The target is an ArsR family transcriptional regulator from Chloroflexota.

Target sequence: MNNERQAAQARTQRLKRLREEHSETVARTQELLKAQKALRRQLCQPMRDNPKTIPELAEATGIPAGEVLWHITAMKKYDLVEEVGMCGEYYLYQRREEKKL

Starting minibinder sequence: SELLRELEEFIEIARGSSDYYSVVAEVVDEAEAAGLSSSEKRKLIKKAFENPPPPTKEDLKLLRNLFRKYPRVLRVLVEEGFIPESEAKLLVQ

Every structure and outcome here reflects how a predictive model sees the interface, and none comes from an experiment.

## Variant 1: positions 18 and 90

Mutating binder Ser18 to Asp and Leu90 to Lys is predicted to weaken binding relative to the starting design, which remains the running best. Ser18, in a loop, only grazes target Arg28, while Leu90 on helix 6 rests against target Ile54, Ala65, Leu69 and Tyr90. The variant cannot be placed reliably, so its contacts are unknown. A charged lysine probably suits that nonpolar patch poorly, although neither mutation is tested alone.

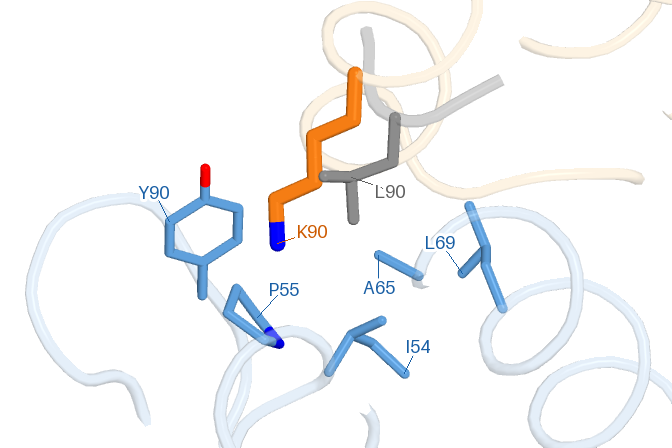
Leu90 to Lys laid onto the earlier pose, with the old side chain gray, the new one orange, and target Ile54, Pro55, Ala65, Leu69 and Tyr90 blue. Here and below, any dashes link polar atoms that lie close in one sampled model; the text counts only contacts that most of the models share.

## Variant 2: positions 7 and 87

Binder Leu7 to Phe with Glu87 to Arg is strongly disfavored by the calculation. Leu7 on helix 1 hardly reaches target Arg11. Glu87 on helix 6 lies against target Leu69, Tyr91 and Tyr93, hydrogen bonding to Tyr93 and to the backbone of Tyr91. No dependable pose emerges for the variant. Arginine is longer and donates hydrogen bonds where glutamate accepts them, making it the likelier cause.

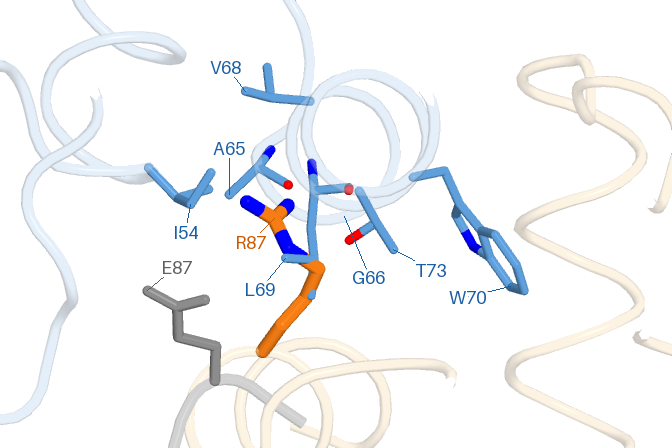
Glu87 to Arg laid onto the earlier pose, near target Ile54, Leu69, Trp70 and Thr73.

## Variant 3: position 82

Binder Phe82 to Tyr leaves predicted binding about the same and is not kept. Either ring at this loop position only brushes target Thr73, and the added hydroxyl finds no partner on the target. A close approach of like charges, binder Asp19 and target Glu21, disappears without evident benefit.

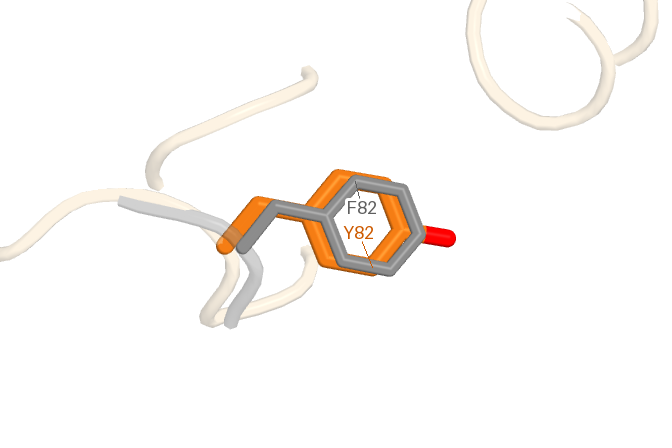
Phe82 to Tyr, with no target residue near enough to be drawn.

## Variant 4: positions 6 and 18

Together, binder Glu6 to Lys and Ser18 to Pro make little difference to the calculation, so the starting design stays. On helix 1, Lys6 gives up the salt bridge to target Arg11 and scarcely meets it. In the loop, Pro18 settles against target Thr25 and Arg28, a fuller contact than serine makes. Binder Glu26 and Glu30 also gain packing on target Arg14 and Ala7, respectively. The gains may offset the loss, or none may matter much.

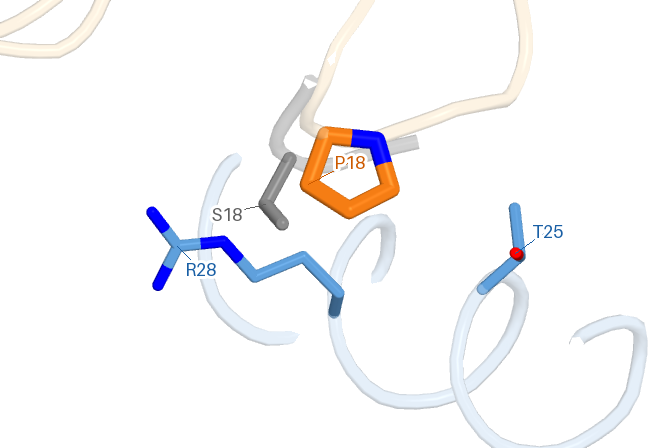
Ser18 to Pro beside target Thr25 and Arg28.

## Variant 5: position 89

Binder Lys89 to His is predicted to strengthen binding greatly, and this variant becomes the running best. The lysine, on helix 6, forms a salt bridge with target Glu89 and leans on target Tyr90. Histidine keeps both partners, with a hydrogen bond replacing the salt bridge. Its compact ring may sit better against the tyrosine and has less flexibility to lose on binding. The gain belongs to this mutation alone, though so modest a change in contacts does not fully explain its size.

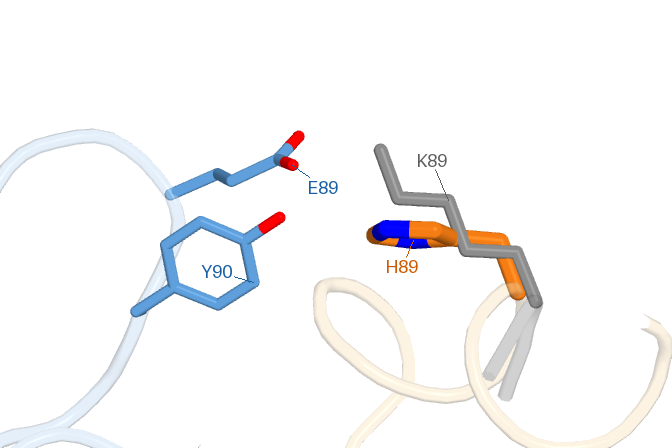
Binder Lys89 to His beside target Glu89 and Tyr90.

## Variant 6: positions 6 and 21

The calculation strongly disfavors binder Glu6 to Leu with Tyr21 to Leu, and both are dropped. Leu6 loses the salt bridge to target Arg11. Tyr21 on helix 2 skims target Trp70, whereas Leu21 has no lasting contact with the target, and binder Ile83 now packs against that tryptophan. Since variant 4 loses the same salt bridge without penalty, that loss alone is an unconvincing explanation. The tyrosine may help organize the binder around Trp70, but its role is not isolated.

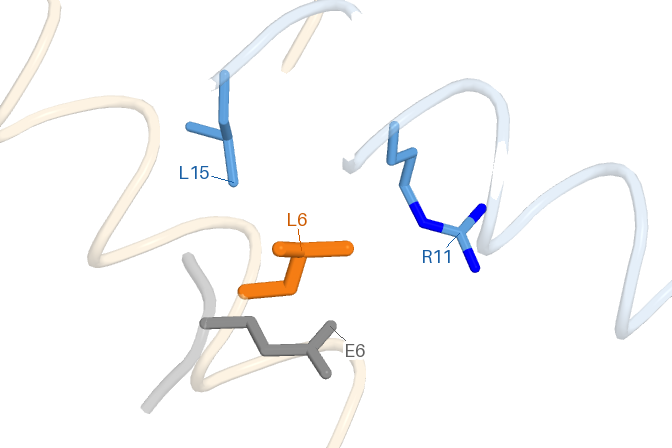
Glu6 to Leu near target Arg11 and Leu15.

## Variant 7: positions 52 and 87

Changing binder Pro52 to Tyr and Glu87 to Leu is predicted to impair binding severely. Pro52 is a loop residue with no persistent target contact, while Glu87 fits among target Leu69, Tyr90, Tyr91 and Tyr93. The variant has no trustworthy pose. Leucine offers nonpolar surface but cannot reproduce the hydrogen bonds to target Tyr93 and the Tyr91 backbone, which suggests that packing alone is insufficient here.

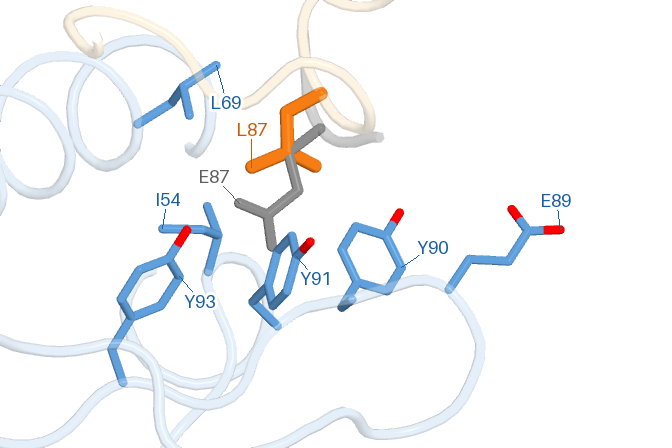
Glu87 to Leu among target Leu69, Tyr90, Tyr91 and Tyr93.

## Variant 8: positions 10 and 30

Binder Phe10 to Met with Glu30 to Arg is favored by the calculation, and both join His89 in the running best. Phe10 on helix 1 lies against target Arg14, Leu15 and Leu18, and Glu30 on helix 2 packs and forms a salt bridge with target Arg11. Neither replacement holds a steady target contact in this variant, and the backbone hydrogen bond from binder Glu50 to target Lys77 also goes. The contacts do not explain the improvement, and neither mutation can be credited separately.

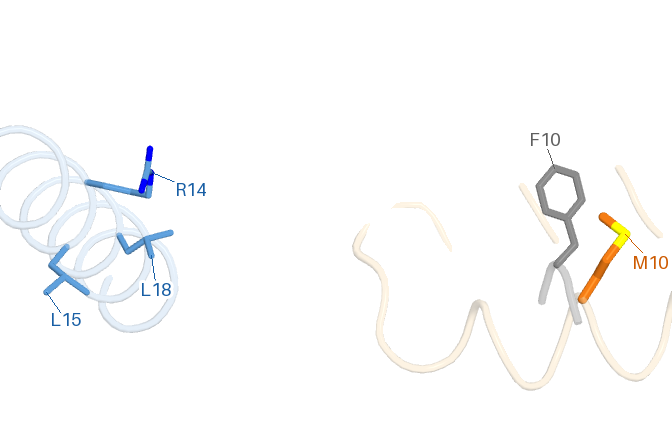
Phe10 to Met near target Arg14, Leu15 and Leu18.

## Variant 9: positions 54 and 88

With binder Pro54 to Gly and Ala88 to Lys, binding is predicted to weaken sharply. Pro54 presses on target Gln36 from a loop, whereas glycine only grazes target Gln36 and His71. On helix 6, Lys88 loses alanine's faint contact with target Leu69. Binder Glu50 regains its backbone bond to target Lys77, but binder Asn51 loses its hydrogen bond to that residue, and binder Lys57 loses its salt bridge to target Glu67. Glycine may loosen the loop that positions these neighbors, though Lys88 could also contribute.

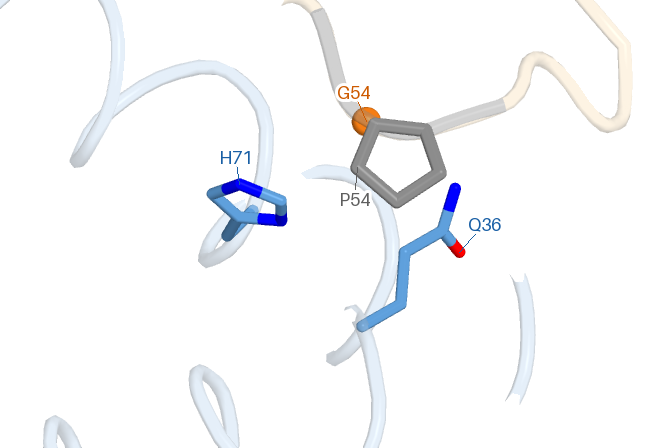
Pro54 to Gly near target Gln36 and His71, with the old binder laid onto the new pose.

## Variant 10: position 60

Binder Leu60 to Tyr is roughly neutral in the calculation and is not carried forward. Both side chains pack from helix 4 against target Glu67 and Trp70, and tyrosine adds a hydrogen bond to target His71. Binder Lys57 also gains packing on target Glu67, as does binder His89 on target Glu89. The cost of taking the hydroxyl out of water may cancel what these contacts provide.

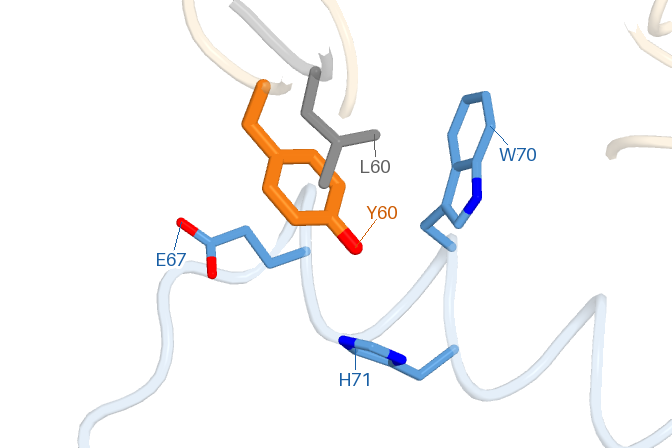
Leu60 to Tyr beside target Glu67, Trp70 and His71.

## Variant 11: positions 51 and 91

Pairing binder Asn51 to Phe with Leu91 to Tyr is heavily disfavored by the calculation. In the running best, the loop residue Asn51 hydrogen bonds to target Lys77 and Tyr78, and Leu91 on helix 6 nestles against target Gly66, Leu69 and Trp70. The variant's placement is uncertain. Phenylalanine cannot make asparagine's side-chain hydrogen bonds, and tyrosine may be too large to sit so close to the target helix, so either could be responsible.

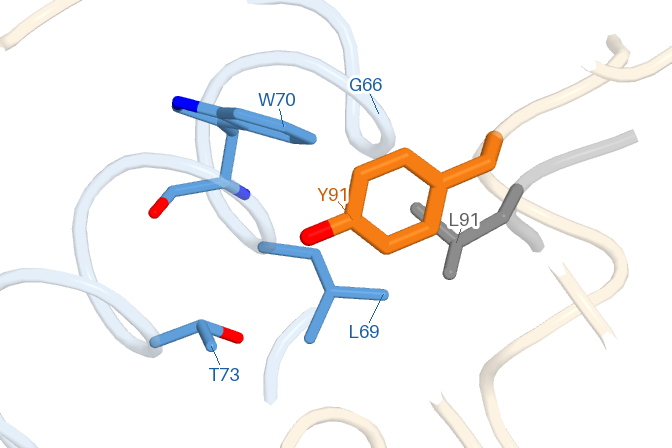
Leu91 to Tyr near target Gly66, Leu69, Trp70 and Thr73.

## Variant 12: position 83

On its own, binder Ile83 to Lys is predicted to impair binding greatly. The isoleucine sits in the loop before helix 6 and rests on target Thr73, while the lysine variant yields no reliable complex. A branched, nonpolar side chain may be needed to seat this loop, a job for which a flexible, charged one is poorly suited.

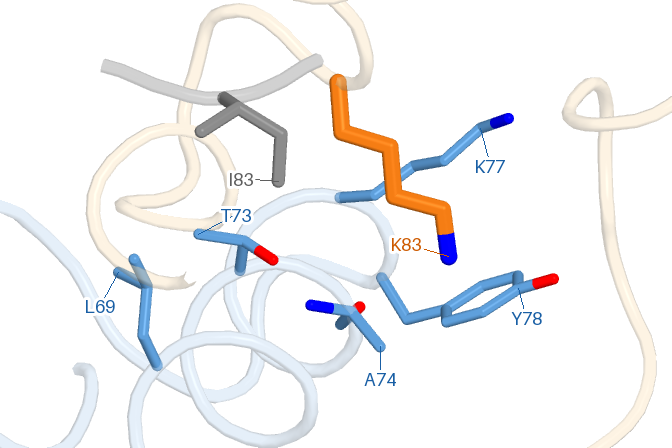
Ile83 to Lys laid onto the earlier pose, near target Leu69, Thr73, Lys77 and Tyr78.

## Variant 13: position 87

Binder Glu87 to Phe is strongly disfavored by the calculation and gives no convincing pose. An aromatic ring might seem a match for target Tyr90, Tyr91 and Tyr93, but it cannot replace glutamate's hydrogen bonds and may crowd the site. This single mutation shows that position 87 is sensitive in itself. Read with the arginine and leucine variants, it suggests a need for a hydrogen bond acceptor of about glutamate's size.

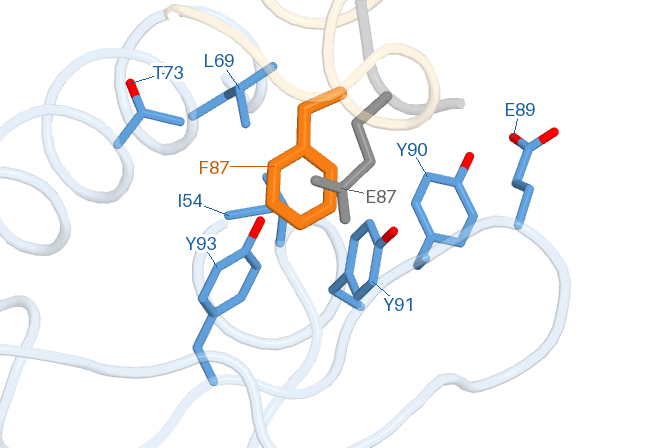
Glu87 to Phe laid onto the earlier pose, among target Leu69, Tyr90, Tyr91 and Tyr93.

## Variant 14: positions 50 and 86

Predicted binding holds about level with binder Glu50 to Gln and Ser86 to Thr, and neither is adopted. In the loop, Gln50 gives up only a marginal contact with target Lys77. On helix 6, Thr86 packs against target Glu89 and hydrogen bonds to its backbone just as serine does, probably because the hydroxyl is preserved.

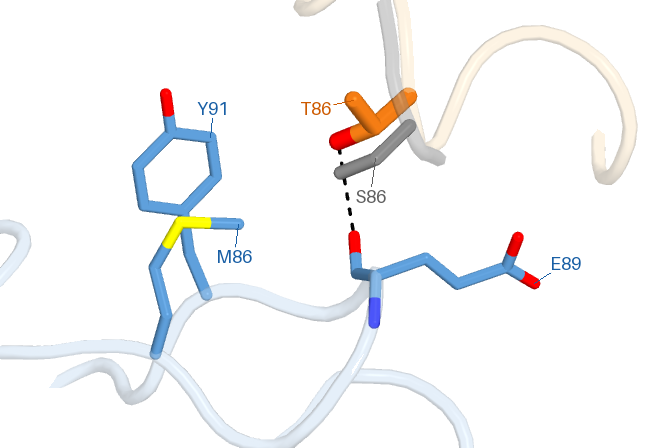
Binder Ser86 to Thr near target Met86, Glu89 and Tyr91.

## Variant 15: positions 60 and 92

Binder Leu60 to Phe with Val92 to Ile is predicted to improve binding, and both enter the running best. Phe60 retains the contacts with target Glu67 and Trp70 and extends its packing to target His71, while binder His89 gains packing on target Glu89. Position 92 on helix 6 has no stable target contact with either side chain. The ring is thus the more plausible source of the gain, reaching His71 without tyrosine's hydroxyl to accommodate, but an indirect effect of Ile92 remains possible.

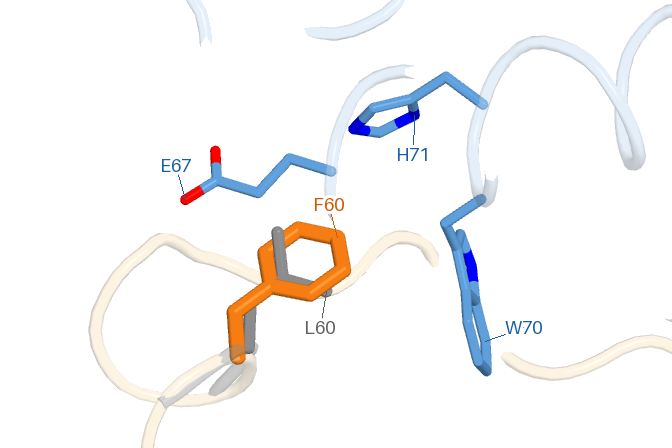
Leu60 to Phe beside target Glu67, Trp70 and His71, with the old binder laid onto the new pose.

## Variant 16: positions 57 and 60

Mutating binder Lys57 to Met and Phe60 to Ile, both on helix 4, is predicted to weaken binding by a wide margin. Methionine cannot keep the salt bridge to target Glu67 and hardly touches it. Ile60 still meets target Glu67 and Trp70 but falls short of His71. Packing is also lost between binder Pro84 and target Thr73, and between binder His89 and target Glu89. New contacts from binder Phe67 and Leu91 to target Trp70, and from binder Glu50 to target Lys77, do not compensate.

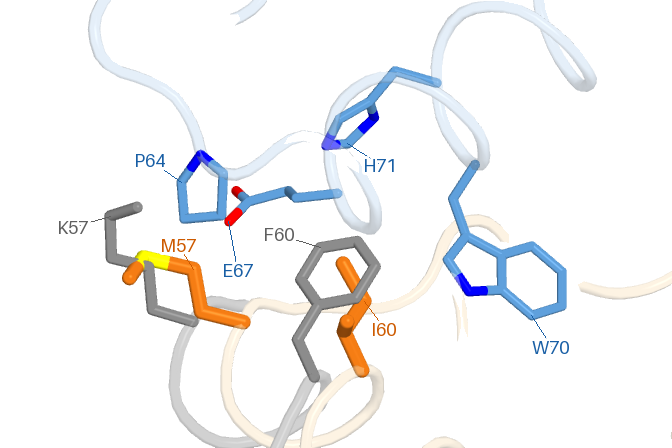
Phe60 to Ile and Lys57 to Met near target Pro64, Glu67, Trp70 and His71.

## Variant 17: position 60

Binder Phe60 to Ile alone is disfavored by the calculation, though less severely than the preceding pair. The contact with target His71 again disappears, along with the same packing by binder Pro84 and His89, despite gains that include a hydrogen bond from His89 to target Tyr90. Because Ile92 is still present, this supports a contribution from the Phe60 ring itself. The milder penalty also suggests that losing the Lys57 salt bridge adds to the damage in variant 16.

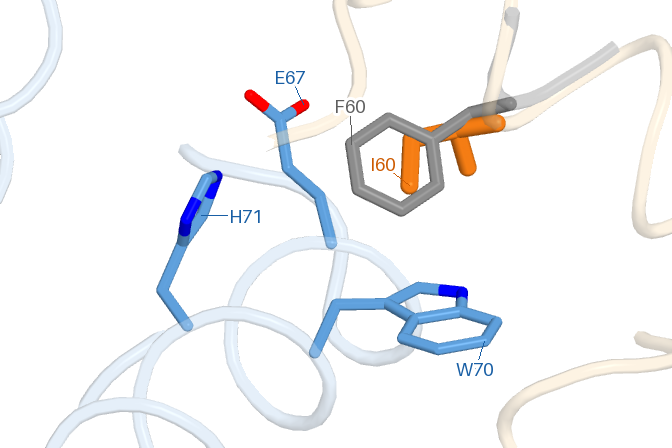
Phe60 to Ile beside target Glu67, Trp70 and His71.

## Variant 18: positions 16 and 51

Binder Gly16 to Pro with Asn51 to Gln has little predicted effect, leaving the running best in place. Both loop positions let go of the target, losing the Gly16 backbone hydrogen bond to target Thr25 and the Asn51 hydrogen bond to target Lys77. Meanwhile, binder Glu50 gains a backbone bond to Lys77, and binder Pro52 comes to rest on target Trp70. The lost bonds appear to be dispensable or replaceable.

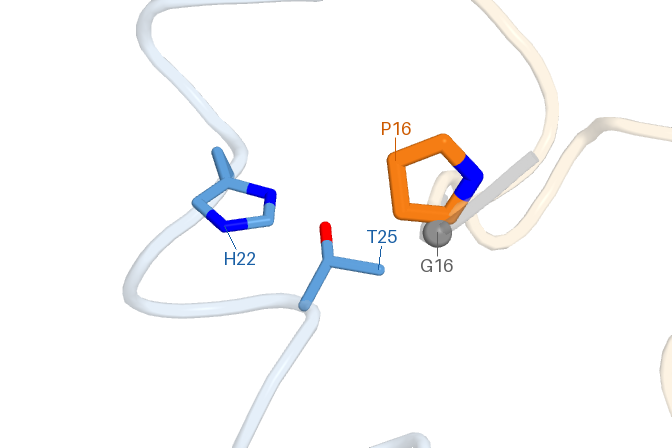
Gly16 to Pro near target His22 and Thr25.

## The overall best design

Variant 15 is the overall best, strongly favored by the calculation over the start and with a confidently predicted interface. It carries Phe10 to Met, Glu30 to Arg, Leu60 to Phe, Lys89 to His and Val92 to Ile.

Final sequence: SELLRELEEMIEIARGSSDYYSVVAEVVDRAEAAGLSSSEKRKLIKKAFENPPPPTKEDFKLLRNLFRKYPRVLRVLVEEGFIPESEAHLLIQ

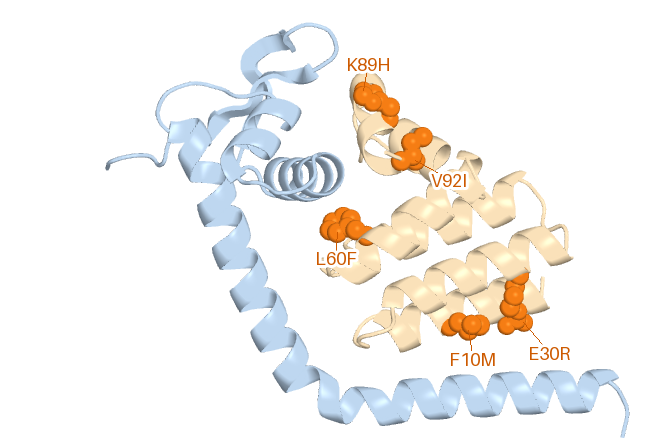
The whole final complex, with the target pale blue, the binder pale orange, and side chains that differ from the start as orange spheres.

## What this target wants from a binder

The predictions favor a precise mix of polar and nonpolar side chains on binder helix 6. Position 87 prefers glutamate, bonded to target Tyr93 and the Tyr91 backbone, and variants with arginine, leucine or phenylalanine there all fare far worse. Histidine at 89, against target Glu89 and Tyr90, gives the clearest isolated gain, while 86 accepts serine or threonine. Ile83, Leu90 and Leu91 are best kept aliphatic. Lysine at 83 is disfavored, and paired mutations caution against lysine at 90 and tyrosine at 91.

Around target Trp70, which binder Phe49, Pro55, Phe60, Leu63 and Phe82 surround in the final model, the predictions favor phenylalanine at 60 to reach target His71 and lysine at 57 to pair with target Glu67. Binder Tyr21 and Pro54 are worth retaining, although that evidence also comes from paired mutations.

Binder helices 1 and 2 offer less certain guidance. Met10 and Ile13 cover target Leu15 in the final model, and Glu6 and Glu26 pair with target Arg11 and Arg14, yet some variants lose a salt bridge to Arg11 at no net predicted cost. The predictions leave more room for change there and at loop positions 16, 50 and 82, provided the contacts of helices 4 and 6 are preserved.